User: The target is acetolactate synthase from Blattabacterium cuenoti, possibly just one domain of it, and the design is an 86-residue minibinder.

Target sequence: MKQKKFRIRVVGENDNRLLSRILIILNRKNLKILYIHGDMNIKNNLKNEHQYIIDLECFKEQLIQIKKLIEKLIGIICISYHHQPLLMKEPIKNI

Starting binder: MSEFEKVISRMIKFLQKLLESKIEELENASGEEAEEIVREIIALALQIVEKYTLIGKKASFTLRVEQDKDDENDIKLKIDIKFYDN

Modelled complex:
Amino acid sequence: MKQKKFRIRVVGENDNRLLSRILIILNRKNLKILYIHGDMNIKNNLKNEHQYIIDLECFKEQLIQIKKLIEKLIGIICISYHHQPLLMKEPIKNI
Amino acid sequence: MSEFEKVISRMIKFLQKLLESKIEELENASGEEAEEIVREIIALALQIVEKYTLIGKKASFTLRVEQDKDDENDIKLKIDIKFYDN
């Protein structure tokens, strides 16, 4: 089974250590990180929230395990994922 | 600037030097070595962001790992960090 590209969206409370804890989980699984976007300036009910977008290349089973670990972290509001959009992306085509 | 802020600013400068050193290390690496260095660079960049937030800054950042279309072992890192005062 081939590894696939996934996008994880994480919303968390204003805790600057949250992303570091997420990265520890990802690094423990030795996953290939393709993209990180973080915004620590999201306001919700006068509180700052963090939003992280993380693109990964991994097996779906690994992603499911990671989602379970991340959603158990203190300060996580929600987490979701999706398979990357179906663009004409062909690794062998660029060879 | 308070003494706390001065200490944090010095830590940021140190972390920035480490980040620059790791980026240089990446230029000479490939395969699994390069992937490990990328993870270390991500960790350093996020530590810098964390330190800035301790002195009252807010941050938005983007990190993207790119592979050269002509050389799959040539990995480039683009980092963009924006800081906001309250």
């Amino acid at each position: 089974m081939k590894q696939k590209k996934f996008r994880i969206r994480v919303v968390g409370e204003n805790d600057n250590r949250l992303l570091s804890r997420i990265l520890i989980i990802l690094n423990r699984k030795n996953l290939k990180i393709l993209y990180i976007h973080g915004d620590m300036n999201i306001k919700n009910n006068l509180k700052n929230e963090h939003q992280y977008i993380i693109d990964l290349e991994c097996f779906k089973e690994q992603l499911i395990q990671i989602k379970k670990l991340i959603e158990k972290l203190i300060g996580i509001i929600c987490i979701s994922y999706h398979h990357q959009p179906l663009l004409m992306k062909e690794p062998i085509k660029n060879i | 600037m308070s003494e706390f802020e001065k200490v944090i600013s010095r830590m940021i400068k140190f972390l920035q030097k480490l980040l620059e050193s790791k980026i240089e290390e990446l230029e000479n690496a490939s395969g699994e070595e390069a992937e490990e260095i990328v993870r270390e660079i991500i960790a350093l960049a996020l530590q810098i962001v964390e330190k800035y937030t301790l002195i009252g800054k807010k941050a938005s950042f983007t990190l993207r790992v790119e592979q050269d279309k002509d050389d799959e072992n040539d990995i480039k890192l683009k980092i963009d960090i924006k800081f906001y005062d309250n």

What does the site look like?

Advisor: It combines a target strand, running through Leu34 to Met40, with a helix bearing Leu19 and Leu23. The binder pairs its first strand with that strand and rests its second helix alongside. All structures and outcomes here are computed, not measured. Each mutant is built on and compared with the best design so far, called the reference.

User: Is it correct to say that Thr53→Tyr outperforms the reference?

Advisor: No, it is predicted to underperform. Thr53, on the binder's second helix, hydrogen-bonds to target Asn16. Tyrosine may be too bulky there, but the mutant has no reliable pose to inspect.

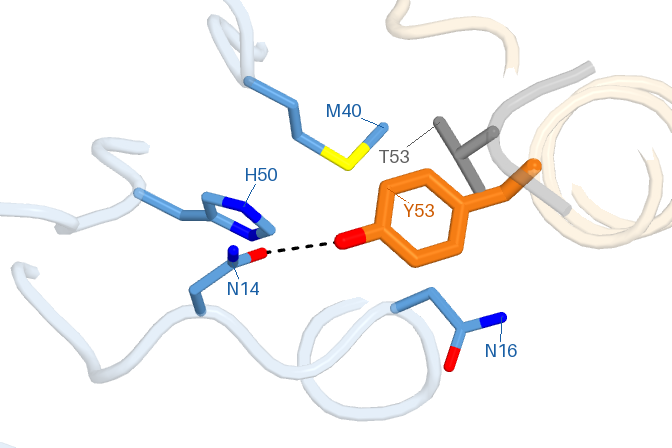
Thr53→Tyr near target Asn16 and Met40, with the old side chain gray, the new one orange and target residues blue. Dashes in these pictures mark polar contacts in a single prediction; some don't hold up in repeat predictions, and the text doesn't count them.

User: Does Arg39→Lys leave binding unchanged?

Advisor: Yes, predicted binding is about the same. The helical arginine only grazes target Asn27, Asn30 and Leu31. Lysine keeps the charge and hydrogen-bonds to the Leu31 backbone, without evident benefit, so Arg39 stays.

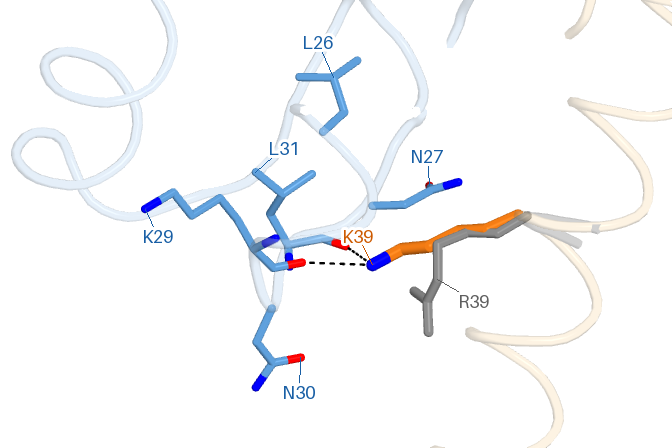
Arg39→Lys beside target Asn27, Asn30 and Leu31.

User: Does Ala59→Phe/Leu63→Phe gain or lose affinity?

Advisor: Neither; predicted affinity is conserved. These strand positions keep their backbone hydrogen bonds to target Met40 and Ile36. Phe59 adds packing against Met40, perhaps offset by losses elsewhere: binder Glu35, Ile42 and Val49 let go of target Lys32, Ile36 and Met40, respectively. The reference stands.

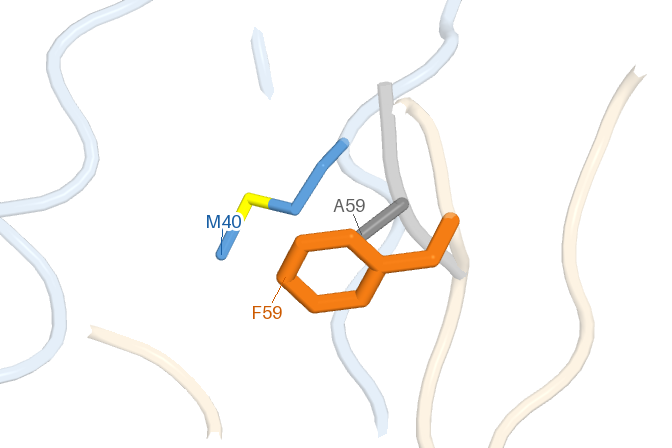
Ala59→Phe beside target Met40.

User: Would Phe61→Tyr/Tyr84→Met hurt binding?

Advisor: Yes, it's predicted to hurt badly. Binder Phe61 nestles against target Leu19, Ile36, Gly38 and Tyr52, while binder Tyr84 hardly reaches target Asn41. The mutant cannot be placed with confidence. Burying a hydroxyl in that largely nonpolar patch could be costly, though neither substitution is tested alone.

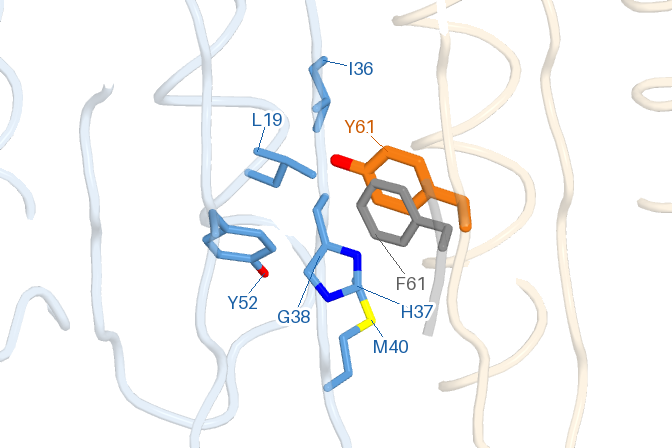
Phe61→Tyr laid onto the reference pose, among target Leu19, Ile36, Gly38 and Tyr52.

User: Leu77→Val: keep or toss?

Advisor: Keep; predicted binding improves, making this the reference. Neither side chain at this second-strand position touches the target steadily, and binder Phe61 loses its contact with target Tyr52. The contacts don't explain the gain.

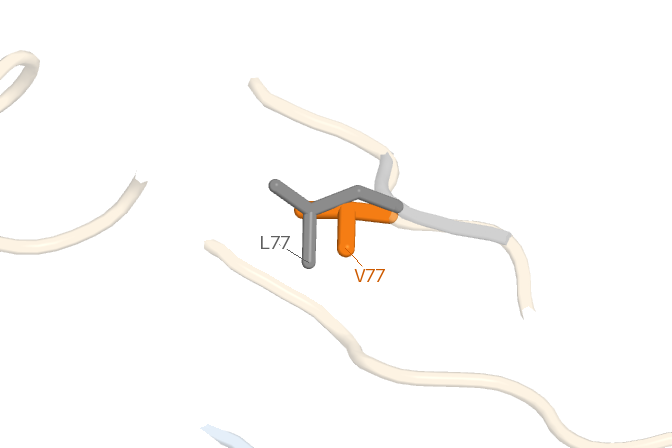
Leu77→Val, with no target residue close enough to draw.

User: Does Val49→Ala outperform the reference?

Advisor: No, it is expected to underperform. The helical valine packs against target Met40, which the shorter alanine scarcely reaches. Binder Leu46, Glu50 and Thr53 pick up Met40 contacts, apparently without making up the loss.

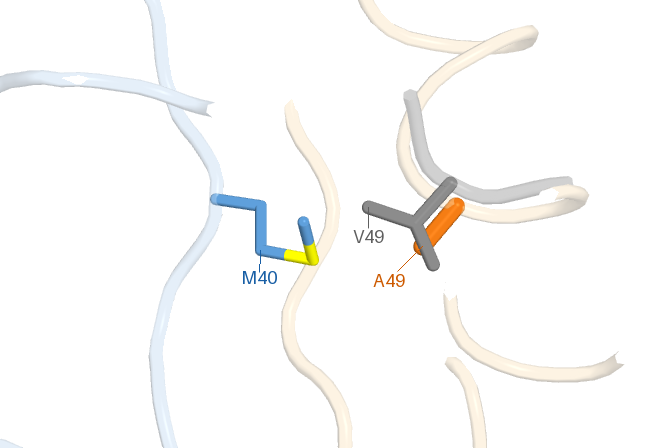
Val49→Ala beside target Met40.

User: Does Phe61→Asn leave binding unchanged?

Advisor: No, predicted binding drops sharply, and no dependable pose emerges. A small polar amide replaces the ring that covers target Leu19, Ile36 and Gly38. This single substitution suggests that the binder's strand needs a hydrophobic anchor here.

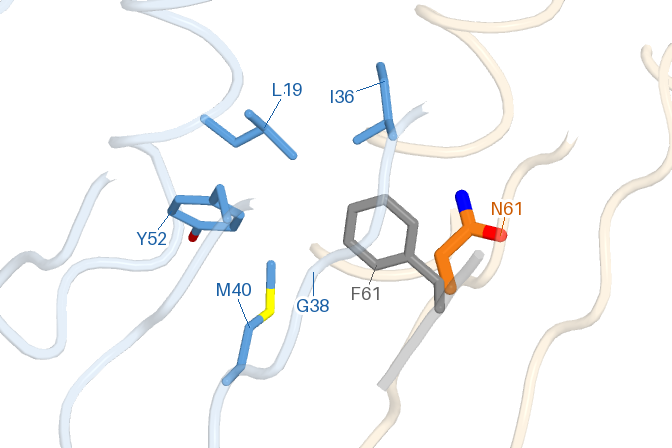
Phe61→Asn laid onto the reference pose, among target Leu19, Ile36 and Gly38.

User: Explain whether Lys58→Arg gains or loses affinity.

Advisor: Neither; computed affinity holds, and Lys58 stays. On the binder's first strand, lysine both touches and hydrogen-bonds to target Asn41. Arginine preserves the charge and packing but not the hydrogen bond.

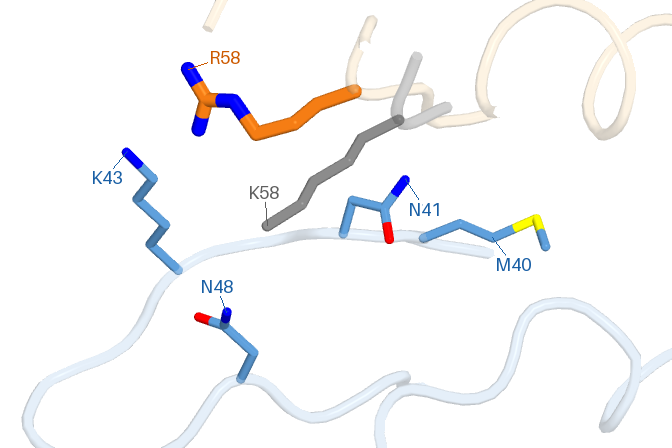
Lys58→Arg near target Asn41 and Lys43.

User: Would Leu46→Lys hurt how the binder sticks?

Advisor: No, little effect is predicted. The helical leucine lies against target Leu19 and Leu23, whereas lysine hydrogen-bonds to target Asn14 and touches Met40. The binder adopts a different pose, so this doesn't show that the original hydrophobic patch accepts a charge. The reference is unchanged.

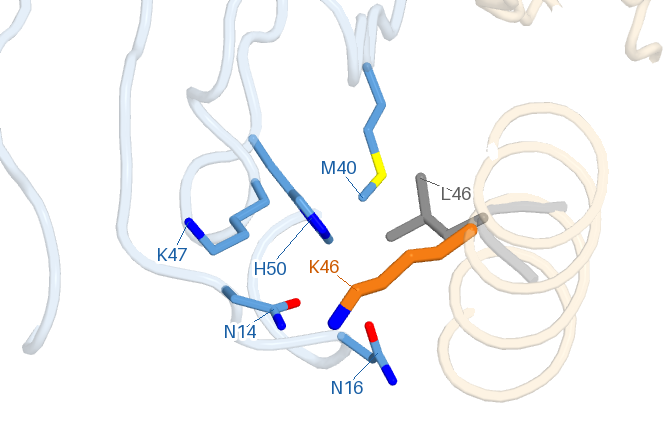
Leu46→Lys near target Asn14 and Met40, with the old binder laid onto the new pose.

User: Arg39→Leu/Thr53→His: keep or toss?

Advisor: Toss; modelled binding is far worse, with no trustworthy pose. Binder Arg39 only brushes the target, while Thr53 packs against and hydrogen-bonds to target Asn16. The earlier tyrosine result suggests that rings fit poorly at 53, but either substitution could contribute.

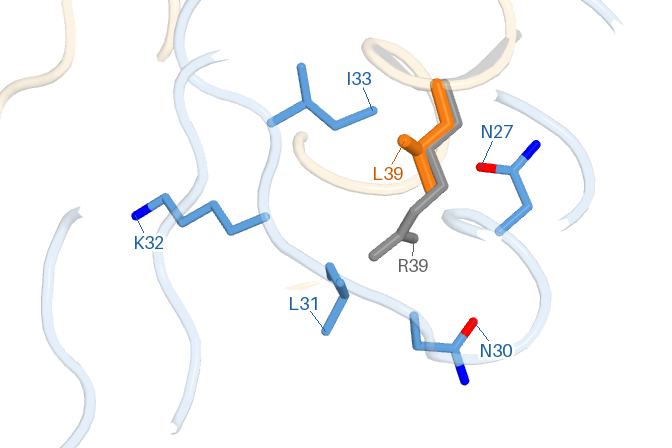
Arg39→Leu laid onto the reference pose, near target Asn27, Asn30 and Leu31.

User: Is it correct that Arg64→His outperforms the reference?

Advisor: No, it underperforms in the prediction. Arg64 extends from the binder's strand to lie against target Tyr35. The shorter histidine may not reproduce that contact, though the mutant's pose is too uncertain to tell.

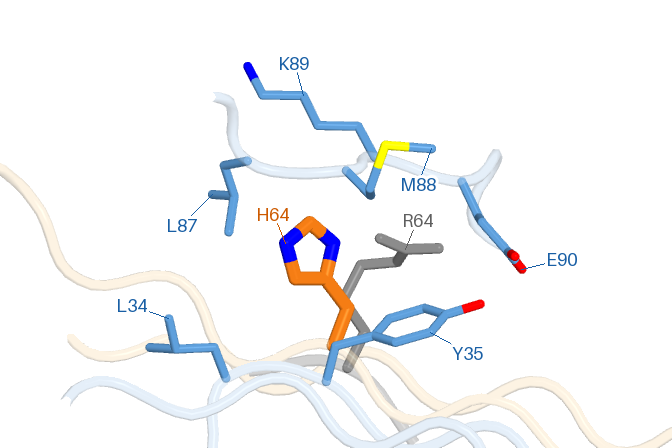
Arg64→His near target Leu34, Tyr35 and Glu90.

User: Does Leu46→Val/Thr53→Leu leave binding unchanged?

Advisor: No, predicted binding rises greatly, and this becomes the reference. Val46 still touches target Leu19 and Leu23. Leu53 gives up the hydrogen bond to target Asn16 but packs against both Asn16 and Met40. Binder Glu50 gains a hydrogen bond to the target's Ser20 backbone, while binder Ile42 leaves target Ile36. Leucine plausibly suits the nonpolar methionine, but the credit belongs to the pair.

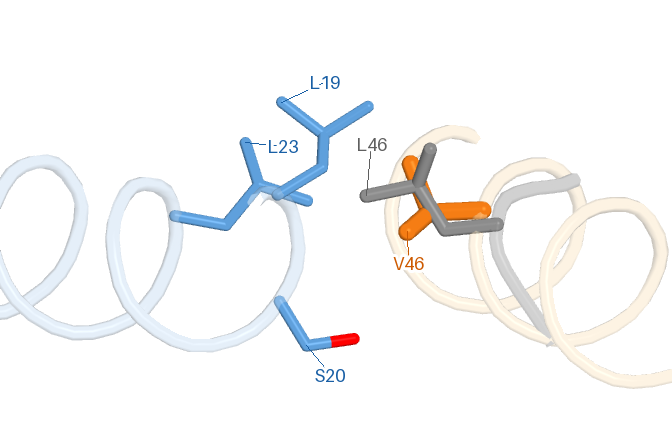
Leu46→Val beside target Leu19, Ser20 and Leu23.

User: Does Glu50→Ala/Lys57→Tyr gain or lose affinity?

Advisor: It loses predicted affinity. The helical Glu50 forms a salt bridge with target Arg17, hydrogen-bonds to Ser20 and packs against Asn16 and Arg17. Alanine offers just a backbone hydrogen bond to Asn16. Binder loop position 57 makes no lasting contact either way, so losing glutamate is the likelier cause.

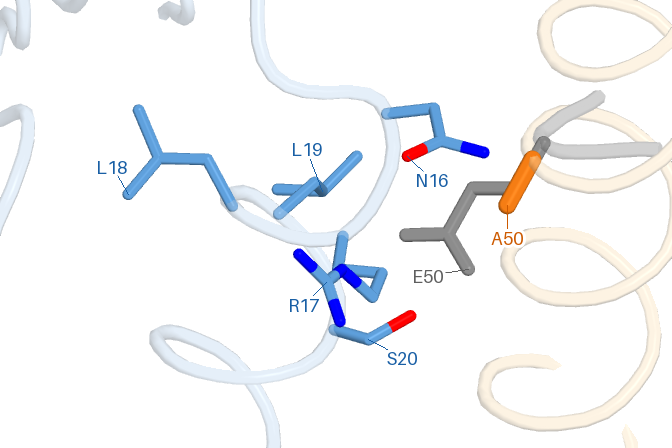
Glu50→Ala near target Asn16, Arg17 and Ser20.

User: Would Leu53→Asn hurt binding?

Advisor: Yes, it's predicted to hurt. Asparagine still touches target Met40 but loses Asn16. Since it is close to leucine in size, nonpolar character probably matters here.

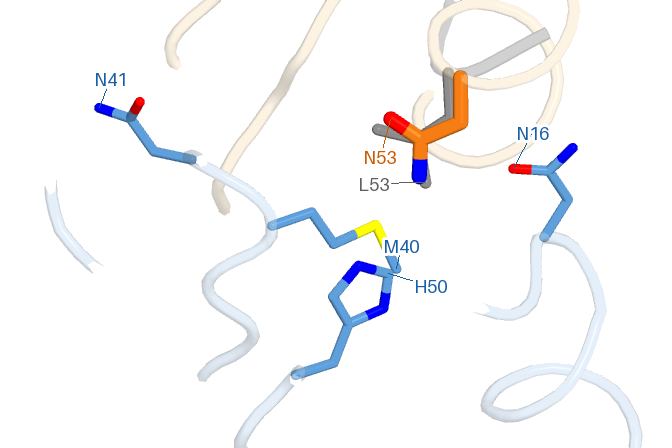
Leu53→Asn near target Asn16 and Met40.

User: Ile42→Val/Glu50→Ile: keep or toss?

Advisor: Toss; computed binding worsens greatly. On the helix, Val42 retains target Leu23 and Ile33 and adds Ile36, and elsewhere binder Tyr84 gains target Asn41. Ile50, however, only skims target Asn16 and Ser20, forfeiting the salt bridge and hydrogen bonds. That again points to Glu50 without isolating it.

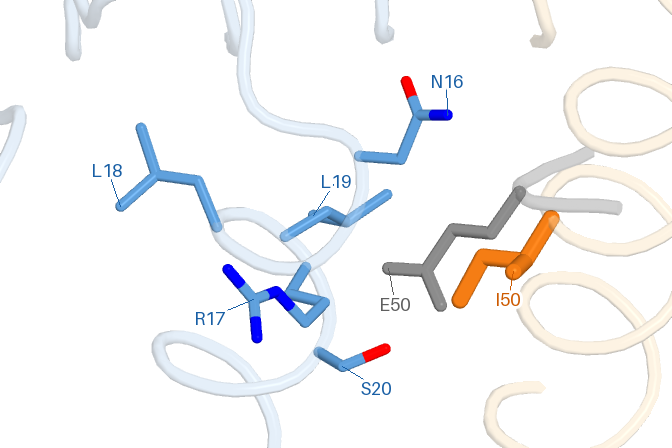
Glu50→Ile near target Asn16, Arg17 and Ser20.

User: Does Lys58→Arg, made on the current reference, outperform it?

Advisor: Yes, it is predicted to, and it becomes the reference. Arginine keeps lysine's packing against target Asn41 and Ile42 and adds a salt bridge to target Asp39. The backbones of binder Leu53 and Lys57 also gain hydrogen bonds to Asn41. The same substitution is neutral in the earlier background, so its value seems to depend on the intervening helix changes.

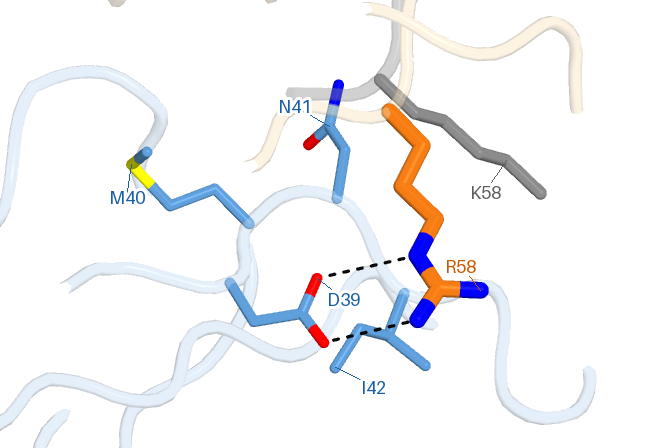
Lys58→Arg beside target Asp39, Asn41 and Ile42.

User: Does Ala59→Leu/Thr62→Asp leave binding unchanged?

Advisor: Yes, essentially unchanged in the prediction, so neither is kept. Along the strand, Leu59 adds packing against target Met40, and Asp62 hydrogen-bonds to target Tyr35 as well as threonine's partner, His37. Binder Leu53 and Lys57 lose their hold on target Asn41, possibly cancelling these and other gains.

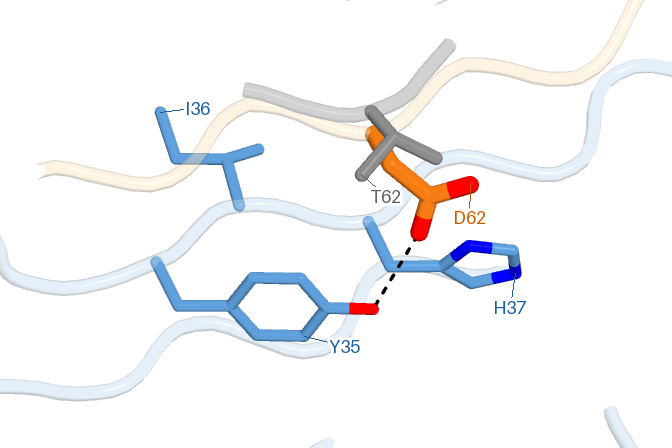
Thr62→Asp beside target Tyr35 and His37.

User: Explain whether Leu63→Ile gains or loses affinity.

Advisor: It is expected to lose affinity. Isoleucine keeps the backbone pairing with target Ile36 and adds packing there. However, binder Val46 and Glu50 stop packing against target Ser20, and binder Leu53 loses its hydrogen bond to target Asn41. Branching nearer the backbone may nudge the helix out of place.

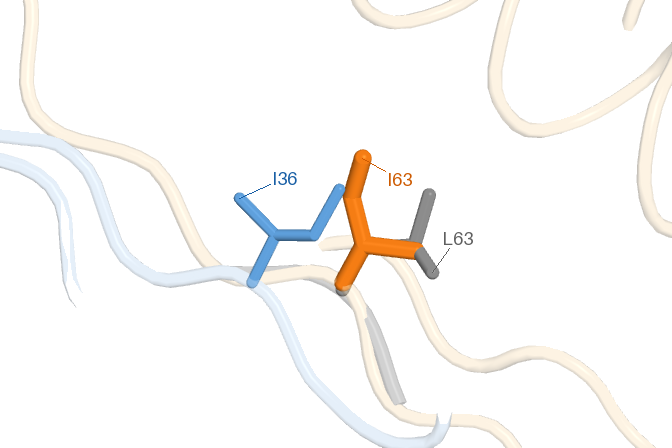
Leu63→Ile beside target Ile36.

User: Which design is best overall?

Advisor: The one carrying Leu46→Val/Thr53→Leu/Lys58→Arg/Leu77→Val. It is predicted to bind far better than the start, with a confidently modelled interface.

Final sequence: MSEFEKVISRMIKFLQKLLESKIEELENASGEEAEEIVREIIALAVQIVEKYLLIGKRASFTLRVEQDKDDENDIKVKIDIKFYDN

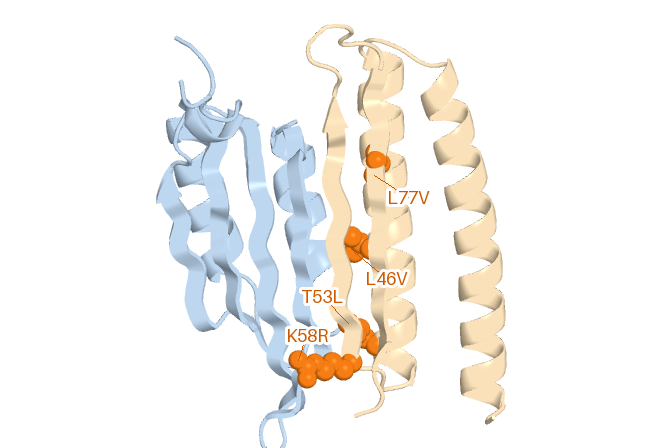
The final complex, with the target pale blue, the binder pale orange and the substituted side chains as orange spheres.

User: What does this target want from a binder?

Advisor: The predictions favor a binder strand whose positions 59, 61, 63 and 65 pair with the target's backbone. Phe61 supplies the hydrophobic anchor against target Leu19 and Ile36, while binder Arg58 and Arg64 reach target Asp39 and Tyr35.

On the binder's helix, they favor aliphatic side chains at 42, 46, 49 and 53, covering target Leu23, Leu19 and Met40, and probably glutamate at 50, facing target Arg17 and Ser20. Binder Val77 is favored without steady contact.

They disfavor a small polar residue at binder position 61, alanine at 49, tyrosine or asparagine at 53, isoleucine at 63 and histidine at 64. Added contacts bring no predicted gain in several mutants that lose others, so each substitution is best judged across the whole interface.